Researcher: The target is a histidine kinase from Hyphomicrobiales, possibly just one domain of it. The site is a mostly helical surface, and the binder is a nanobody.

Target sequence: MDMNTAPIFAPPDNPCELRGDHRPVDLVFLSRQTGGDRALEEEVLRLFAKQAAMLGDDLRTLTDNEQRKRQAHTLKGAARAIGAFGLADHALQIETEPDNPAPVTALLREVGTVRDYIASLLR

Starting nanobody: QVQLVESGGGLAQAGGSLRLSCAASGRTFNDYVMAWFRQPPGKEREFVAAGSFLSGRTYYADSVKGRFTISRDNAKNTVYLQMNSLKPEDTAVYYCAALLVVLNLRPEYAAYWGQGTQVTVSS

The predicted pose of the binder on its target:
């Protein structure tokens, strides 16, 4: 059996390797927040992935600017708490300009990126 | 959207007991950390208890540990706060909340709030 080709099996699993640009969730930051508790990290990541999708959909469908601003503020805080800083930046844009539709599209794209990343971590 | 309705508040004597209920409607109850906060007269809202459905973990403020118990009935989409050995300092408006993040059990991470129920404990 052939462990010699096993190395191919050492896939490019460093999340930064493929793009070299950013990670959707800063795992070093998250580990500090949980004190290294792996079960808590998993719970936080699974819960956030579901909630970010739901809140993103709310931001797309809400017509009241004050409600949209409040929901964006809430998502921003939660994203910062777990280290999803790119997503938090998109939420801040909505909070600042709640009547501008462009930031919502970008936010939904980043929610997808964050969710895909979390799914790859929790396989 | 989640709507939260608290009930079960009222007047109790020191040493007595009360059970608060929080009925949730809307999206799945399991997607949030369900929590109780309270606002004593003239003070800011403070954390009391929280429970995560995903992990089964519960969290309590030091001031209520051993006296209060958070629980849930998933069939009724209801969270409970059993309050035993009540003290006058437990007097507050109690709020049910659905939180996005379990790391910091702070009001700013609540996506949804109930309207509150008054608990008054006489000496």
């Amino acid at each position: 059996m052939d462990m010699n080709t096993a190395p191919i099996f050492a896939p490019p699993d460093n999340p930064c390797e493929l793009r070299g640009d950013h990670r959707p969730v800063d795992l070093v930051f998250l580990s500090r927040q949980t004190g290294g508790d792996r079960a808590l990290e998993e719970e936080v990541l699974r819960l956030f992935a579901k909630q970010a999708a739901m809140l993103g959909d709310d931001l797309r469908t809400l017509t009241d600017n004050e409600q949209r601003k409040r929901q964006a503020h809430t998502l921003k805080g939660a994203a910062r708490a777990i280290g999803a800083f790119g997503l938090a930046d998109h939420a801040l844009q909505i909070e600042t300009e709640p009547d501008n539709p462009a930031p919502v599209t970008a936010l939904l794209r980043e929610v997808g990126t964050v969710r895909d990343y979390i799914a790859s971590l929790l396989r | 959207q989640v709507q939260l309705v608290e009930s079960g508040g009222g007047l109790a004597q020191a040493g007595g007991s009360l059970r608060l209920s929080c009925a949730a409607s809307g999206r799945t109850f399991n997607d949030y950390v369900m929590a109780w906060f309270r606002q004593p007269p003239g003070k800011e809202r403070e954390f009391v208890a929280a429970g995560s459905f995903l992990s089964g973990r519960t969290y309590y403020a030091d001031s209520v540990k051993g006296r209060f118990t958070i629980s849930r009935d998933n069939a009724k989409n209801t969270v409970y706060l059993q309050m035993n050995s009540l003290k006058p300092e437990d007097t507050a408006v109690y709020y049910c909340a659905a939180l996005l993040v379990v790391l910091n059990l702070r009001p700013e991470y609540a996506a949804y709030w109930g309207q509150g129920t008054q608990v008054t404990v006489s000496s």

Numbering is sequential along each chain, with no antibody scheme. How do the two meet?

Modeller: The nanobody's CDR3 loop lies against a largely hydrophobic patch that includes target V44, L55 and A78. CDR2 faces the target's acidic D37 and E43, while CDR1 reaches its Q51, M54 and D58. All structures and outcomes here are computed, with each verdict coming from a predicted interface and none from an experiment.

Researcher: The first step is Y59T/Y109V, replacing tyrosines in CDR2 and CDR3. What happens?

Modeller: The pair is predicted to be tolerated, and the starting design remains the current lead. Y59 only grazes target L40 and E43, and threonine makes no lasting contact. Y109 rests against target G77 and A81, which valine hardly reaches. Neither ring seems essential here.

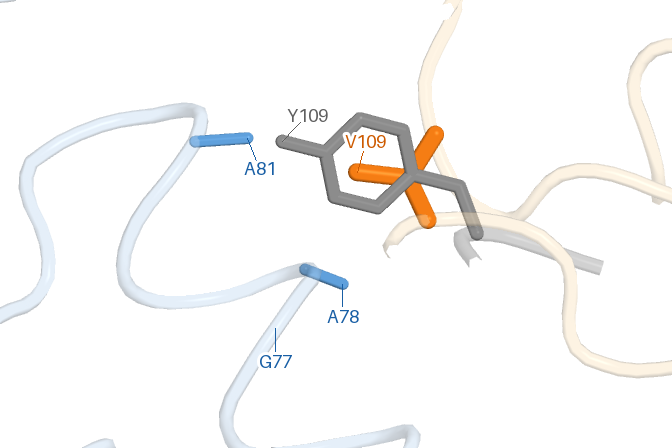
Y109V is shown with the old side chain in gray, the new one in orange, and target G77, A78 and A81 in blue. Here and below, any dashes link polar atoms that lie close in one sampled model; only those that persist from model to model count as bonds in the text.

Researcher: What about L100V in CDR3?

Modeller: Computed binding is about the same, so leucine stays. The shorter valine still meets target Q51, L55, T74 and A78, although the backbone hydrogen bond to Q51 disappears. Keeping that packing may be enough in this design.

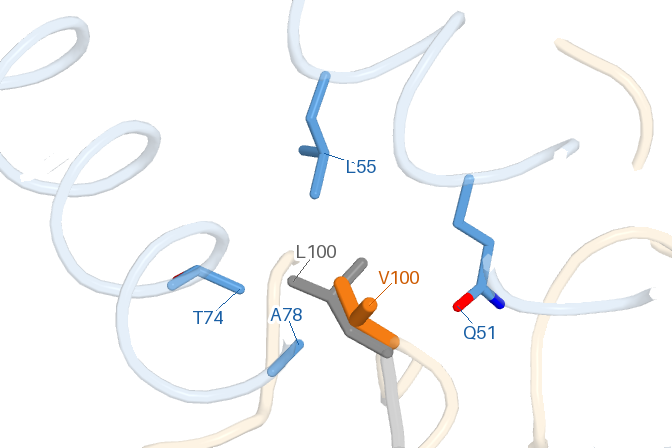
L100V is seen beside target Q51, L55, T74 and A78, with the old binder laid onto the new pose.

Researcher: And T28N in CDR1?

Modeller: It ranks level with the current lead and is not kept. Neither small polar side chain holds a contact with the target, which fits the lack of effect.

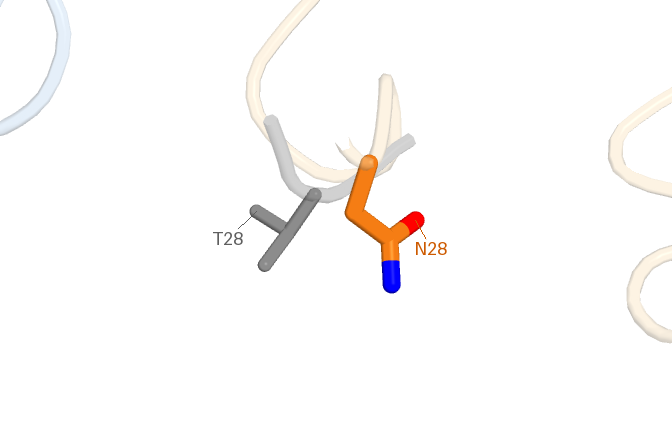
T28N is shown with no target residue near enough to draw.

Researcher: L103I changes the branching of a CDR3 side chain. Does that matter?

Modeller: By the score it makes little difference, and the current lead stands. Leucine touches target Q33, T34, L40 and V44. Isoleucine keeps Q33 and V44 but exchanges the others for target I82, apparently an even trade.

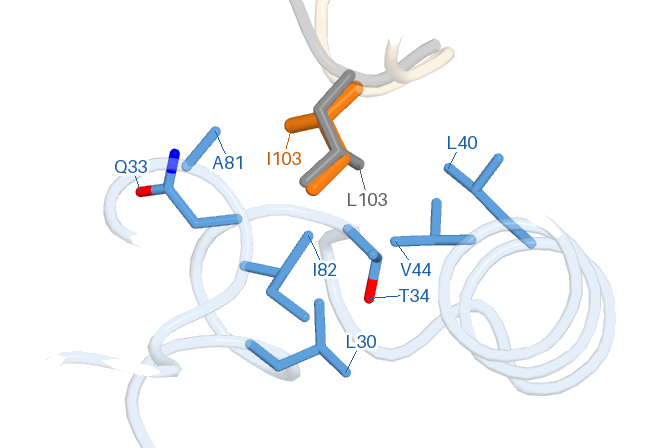
L103I appears among target residues including Q33, T34, L40, V44 and I82.

Researcher: How does R27H in CDR1 fare?

Modeller: It is predicted to be tolerated, with no gain to carry forward. Histidine stays against target M54 but lacks arginine's salt bridge to target D58. Elsewhere, binder L103 leaves target Q33, and binder Y112 forms a hydrogen bond to D58 that may compensate for the missing bridge.

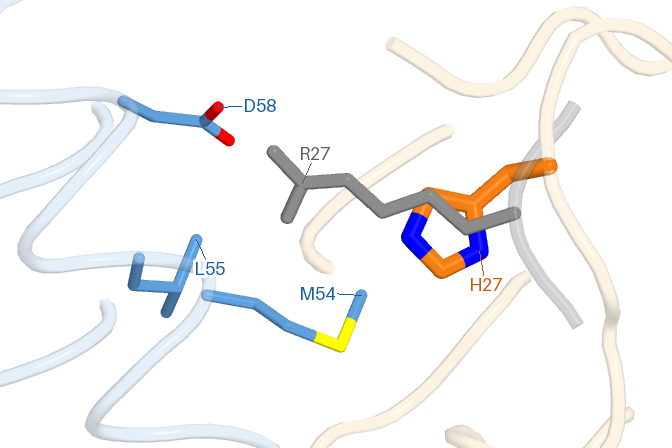
R27H is shown next to target M54, L55 and D58.

Researcher: What does L99F do in CDR3?

Modeller: It is predicted to improve binding and becomes the current lead. Its own contacts don't explain why: leucine just brushes target Q51, and phenylalanine has no stable partner on the target.

The effect may be indirect, with the larger ring adjusting how the loops sit. Binder R57 gains a salt bridge to target E43, binder V101 meets target F48, and binder L103 exchanges target L40 for A81.

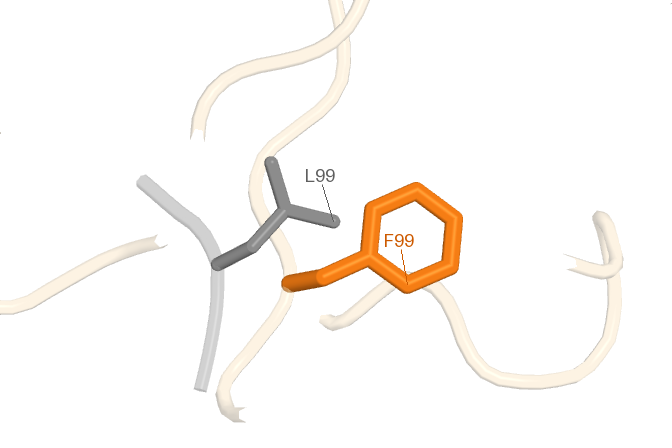
L99F is shown without target residues, as none lies close enough.

Researcher: With F99 in place, what about L100A?

Modeller: Computed binding goes down, so the mutation is dropped. Leucine spans target Q51, L55, T74 and A78, whereas alanine reaches only Q51. A lone methyl group is probably too small to cover this largely nonpolar patch.

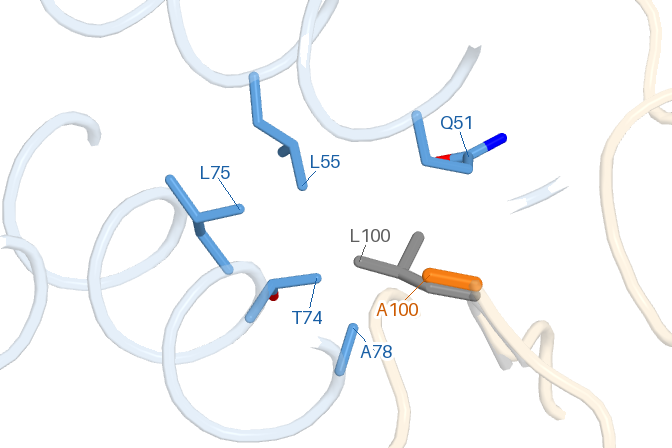
L100A is pictured with target Q51, L55, T74, L75 and A78.

Researcher: And Y32I in CDR1?

Modeller: That ranks far lower, and tyrosine stays. In the current lead Y32 only skims target Q51, yet the isoleucine variant cannot be placed reliably on the target. So light a contact doesn't account for the loss. The ring might support the shape of the binding loops.

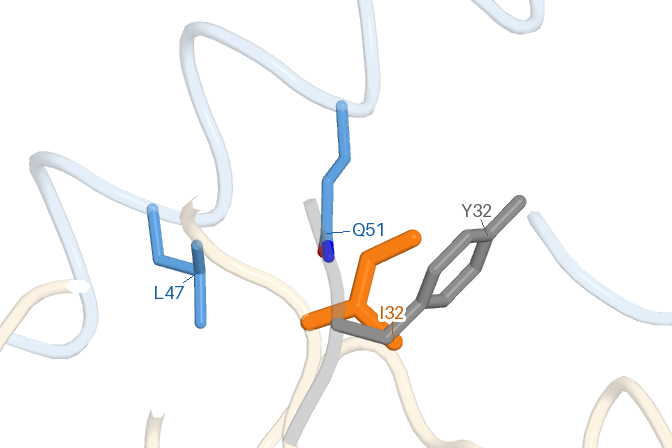
The Y32I variant is laid onto the earlier design's pose, near target L47 and Q51.

Researcher: The next step is S52F/V102P, in CDR2 and CDR3. What is the result?

Modeller: This pair is superior by the score and becomes the current lead. S52 donates a hydrogen bond to target E43, while phenylalanine instead lies against E43 and target L47. V102 scarcely reaches target L40 and V44, while proline settles against V44.

Both mutations add nonpolar contact, and proline may also stiffen CDR3. Since they arrive together, this step cannot divide the credit.

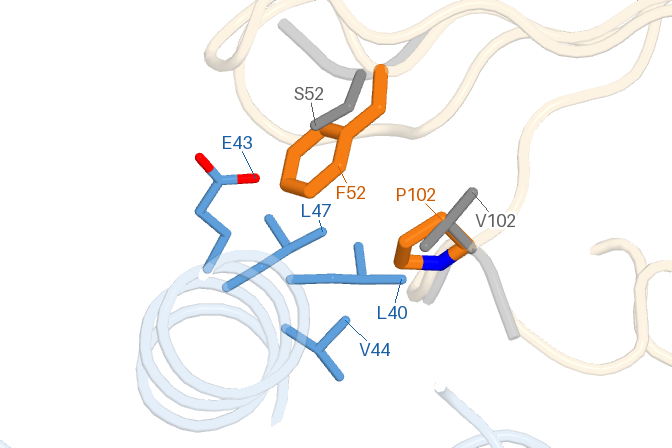
S52F/V102P is shown with target L40, E43, V44 and L47.

Researcher: How does L100V behave in this background?

Modeller: Here it is predicted to impair binding, and it is set aside. Valine keeps target Q51 and A78 but loses L55 and T74. Binder S55 gains a backbone hydrogen bond to target E43, but binder F52 and V101 part from target L47 and V44, respectively. A mutation that is neutral in the starting design now has a cost, perhaps because the altered loop needs leucine's reach.

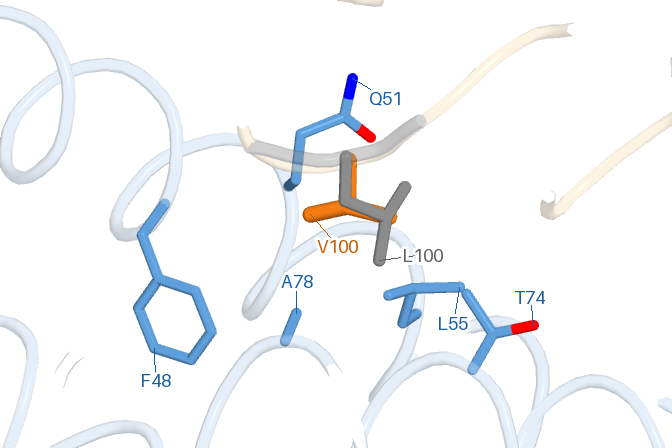
L100V is viewed against target F48, Q51, L55, T74 and A78.

Researcher: What about R27F/D31R, both in CDR1?

Modeller: The variant ranks lower, so neither is kept. F27 gives up arginine's contact with target M54 and its salt bridge to target D58. R31 retains the backbone hydrogen bond to target Q51 and touches M54, but puts a positive charge beside target K50, where aspartate forms a salt bridge.

Binder R57 also loses its bridge to target E43, while binder N104 gains hydrogen bonds to target Q33 and A81. Poorer charge pairing is a plausible cause, though neither mutation can be blamed alone.

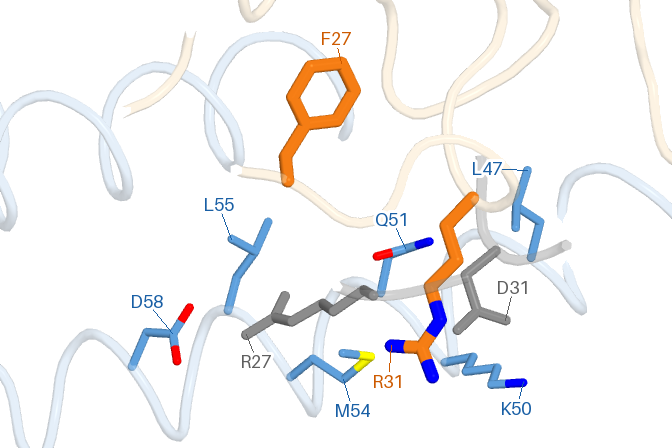
R27F/D31R is drawn with target residues including K50, Q51, M54 and D58.

Researcher: And D31S/R57S, across CDR1 and CDR2?

Modeller: Computed binding goes down sharply, and the current lead is unchanged. S31 preserves the backbone hydrogen bond to target Q51 but loses the salt bridge to target K50. R57 pairs with target D37 and E43 and leans on L40, all of which serine gives up. Small neutral side chains seem unable to stand in for these charges, though their separate contributions are unknown.

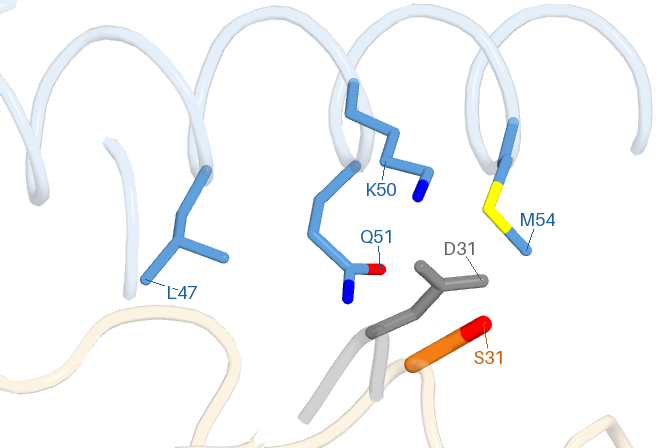
D31S is shown near target L47, K50, Q51 and M54.

Researcher: What comes of L100Y/Y109R in CDR3?

Modeller: Together they are predicted to be tolerated, but they do not displace the current lead. Y100 retains target Q51, L55 and T74, losing A78. R109 gives up tyrosine's contact with target G77 and only grazes H73.

The pose shifts, bringing binder framework residue F47 against target N4, T5 and A6, while salt bridges from binder R27 to target D58 and binder R57 to target E43 break. The gains and losses may cancel.

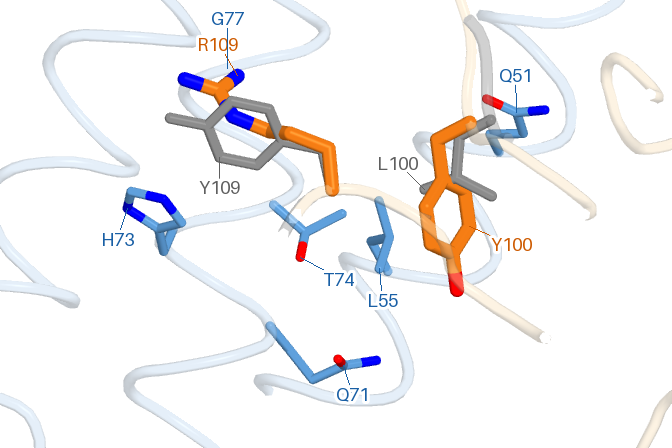
L100Y/Y109R is shown near target Q51, L55, H73, T74 and G77, with the old binder laid onto the new pose.

Researcher: How about D31Y/R57W, which puts aromatic rings in CDR1 and CDR2?

Modeller: It is predicted to be severely damaging and is discarded. No dependable pose emerges, so the new contacts are unknown. The pair removes the charges that meet target K50, D37 and E43, as the double serine mutation does. Both results suggest that charge matters at one or both positions, though bulk could add to the problem here.

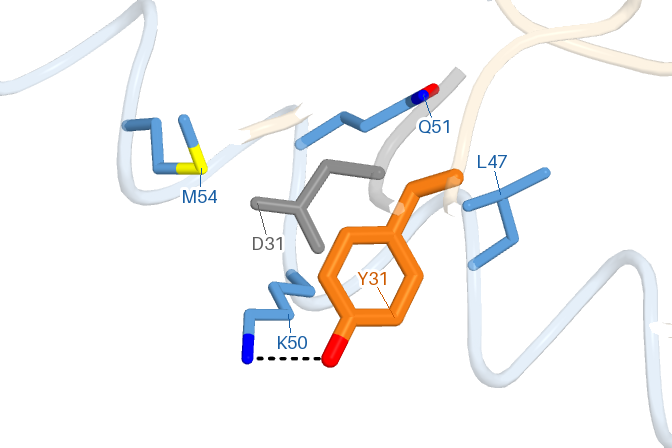
D31Y is pictured alongside target L47, K50, Q51 and M54.

Researcher: What does Y109D do in CDR3?

Modeller: Computed binding goes up, making this the current lead. Tyrosine lies against target G77, whereas aspartate only brushes target H73 and T74, so local contacts offer little explanation.

The nanobody shifts, however. The backbones of binder F53 and L54 now form hydrogen bonds to target E43, while binder R27 leaves target M54 and D58. Closer engagement of CDR2 may outweigh what CDR1 gives up.

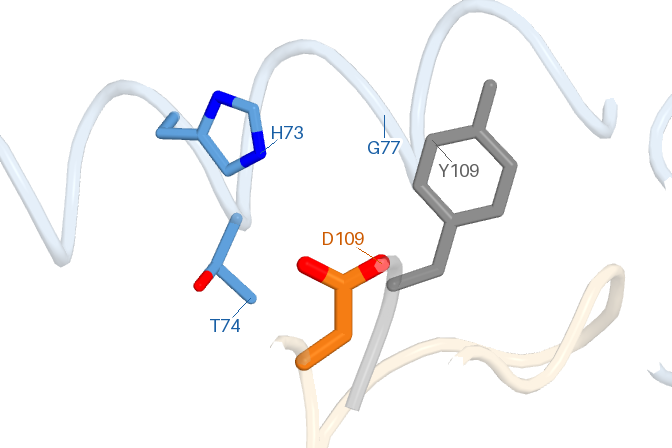
Y109D is shown beside target H73, T74 and G77.

Researcher: And its neighbour, with E108D?

Modeller: The ranking hardly moves, and glutamate stays. The mutation shortens the side chain while preserving its charge, and neither version makes a persistent contact with the target.

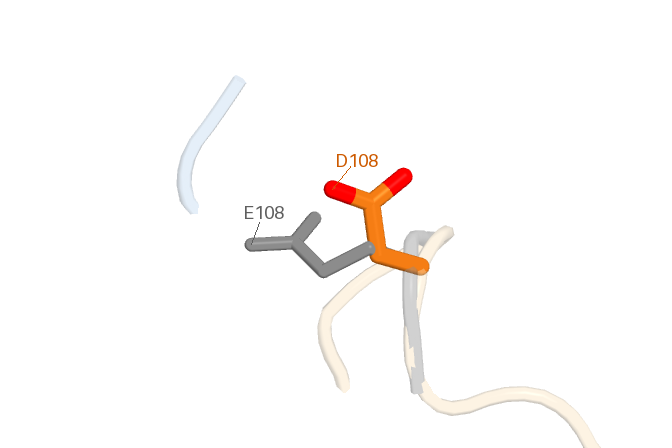
E108D appears with no target residue within drawing distance.

Researcher: What does L100V do now that D109 is present?

Modeller: It is far inferior by the score, so leucine is retained. Leucine now contacts target Q51, M54 and L55, and valine keeps only Q51. The pose moves too: binder V101 trades target A78 for V44 and L47, binder P102 loses target V44, and binder R57 loses target L40. This arrangement appears to depend heavily on the longer side chain.

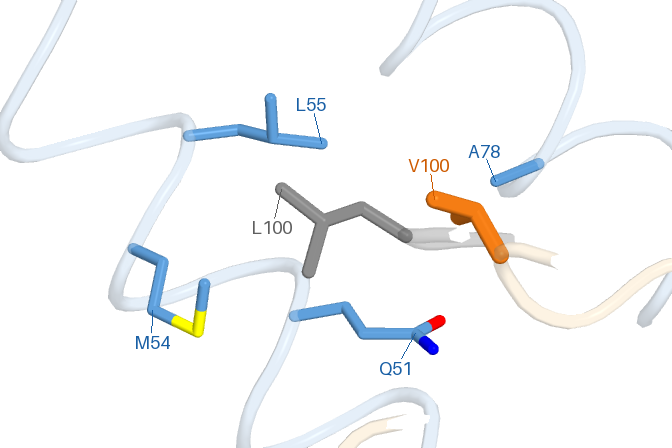
L100V is seen with target Q51, M54, L55 and A78.

Researcher: What about F52S, restoring the original CDR2 residue?

Modeller: The reversion is predicted to impair binding, and phenylalanine stays. Its ring covers target L40, E43 and L47, whereas serine offers a hydrogen bond to E43. The pose shifts, and binder R27 regains target M54 and D58, but binder F53 and L54 lose their backbone bonds to E43.

This isolates a benefit of F52 in this background, probably from both packing and positioning CDR2. The separate effect of P102 remains unknown.

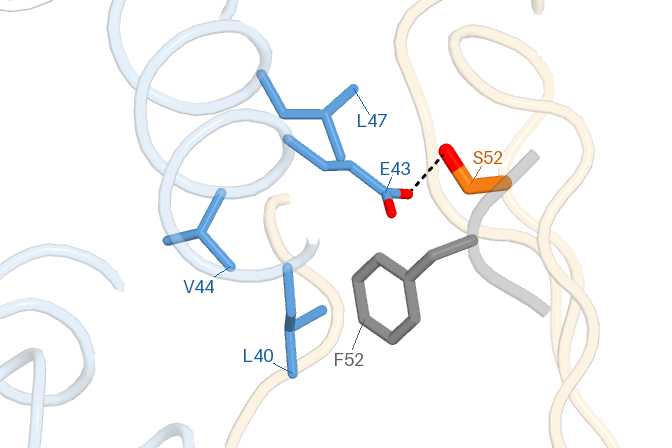
F52S is shown against target L40, E43, V44 and L47.

Researcher: Which design comes out best overall?

Modeller: The one carrying S52F/L99F/V102P/Y109D. It ranks far higher than the start, and its predicted interface is moderately confident.

Final sequence: QVQLVESGGGLAQAGGSLRLSCAASGRTFNDYVMAWFRQPPGKEREFVAAGFFLSGRTYYADSVKGRFTISRDNAKNTVYLQMNSLKPEDTAVYYCAAFLVPLNLRPEDAAYWGQGTQVTVSS

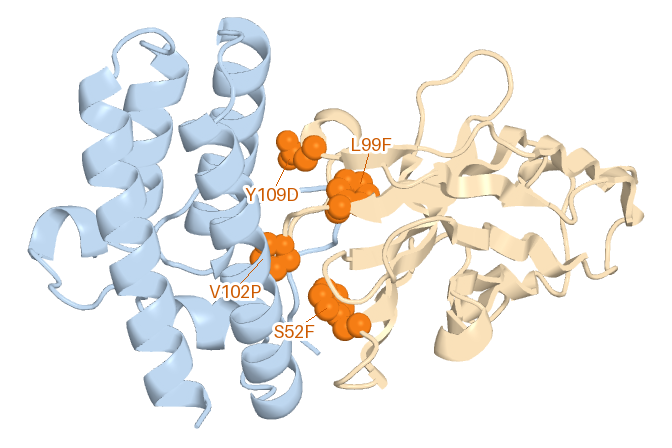
The whole final complex shows the target in pale blue and the binder in pale orange, with side chains that differ from the start as orange spheres.

Researcher: So what does this target want from a binder?

Modeller: The predictions favor a hydrophobic centre with complementary charges around it. Binder position 100 needs enough reach to meet target L55. Leucine provides that, and tyrosine is tolerated in the one pairing that includes it. Binder V101, P102 and L103 together cover target V44, F48, A78 and I82.

In CDR2, they favor an aromatic F52 against target L40 and L47, with the backbone of binder residues 53 to 55 hydrogen bonding to target E43. At the edges, an acidic binder D31 suits target K50, and a basic binder R57 suits target D37. Binder F99, D109 and Y32 are also favored despite little direct contact, possibly through loop shape or pose.

They argue against shortening L100 in the improved designs, returning F52 to serine, putting isoleucine at 32, or removing the charges at 31 and 57 together. A positive charge facing target K50 also looks unfavorable, though that evidence comes from a paired mutation.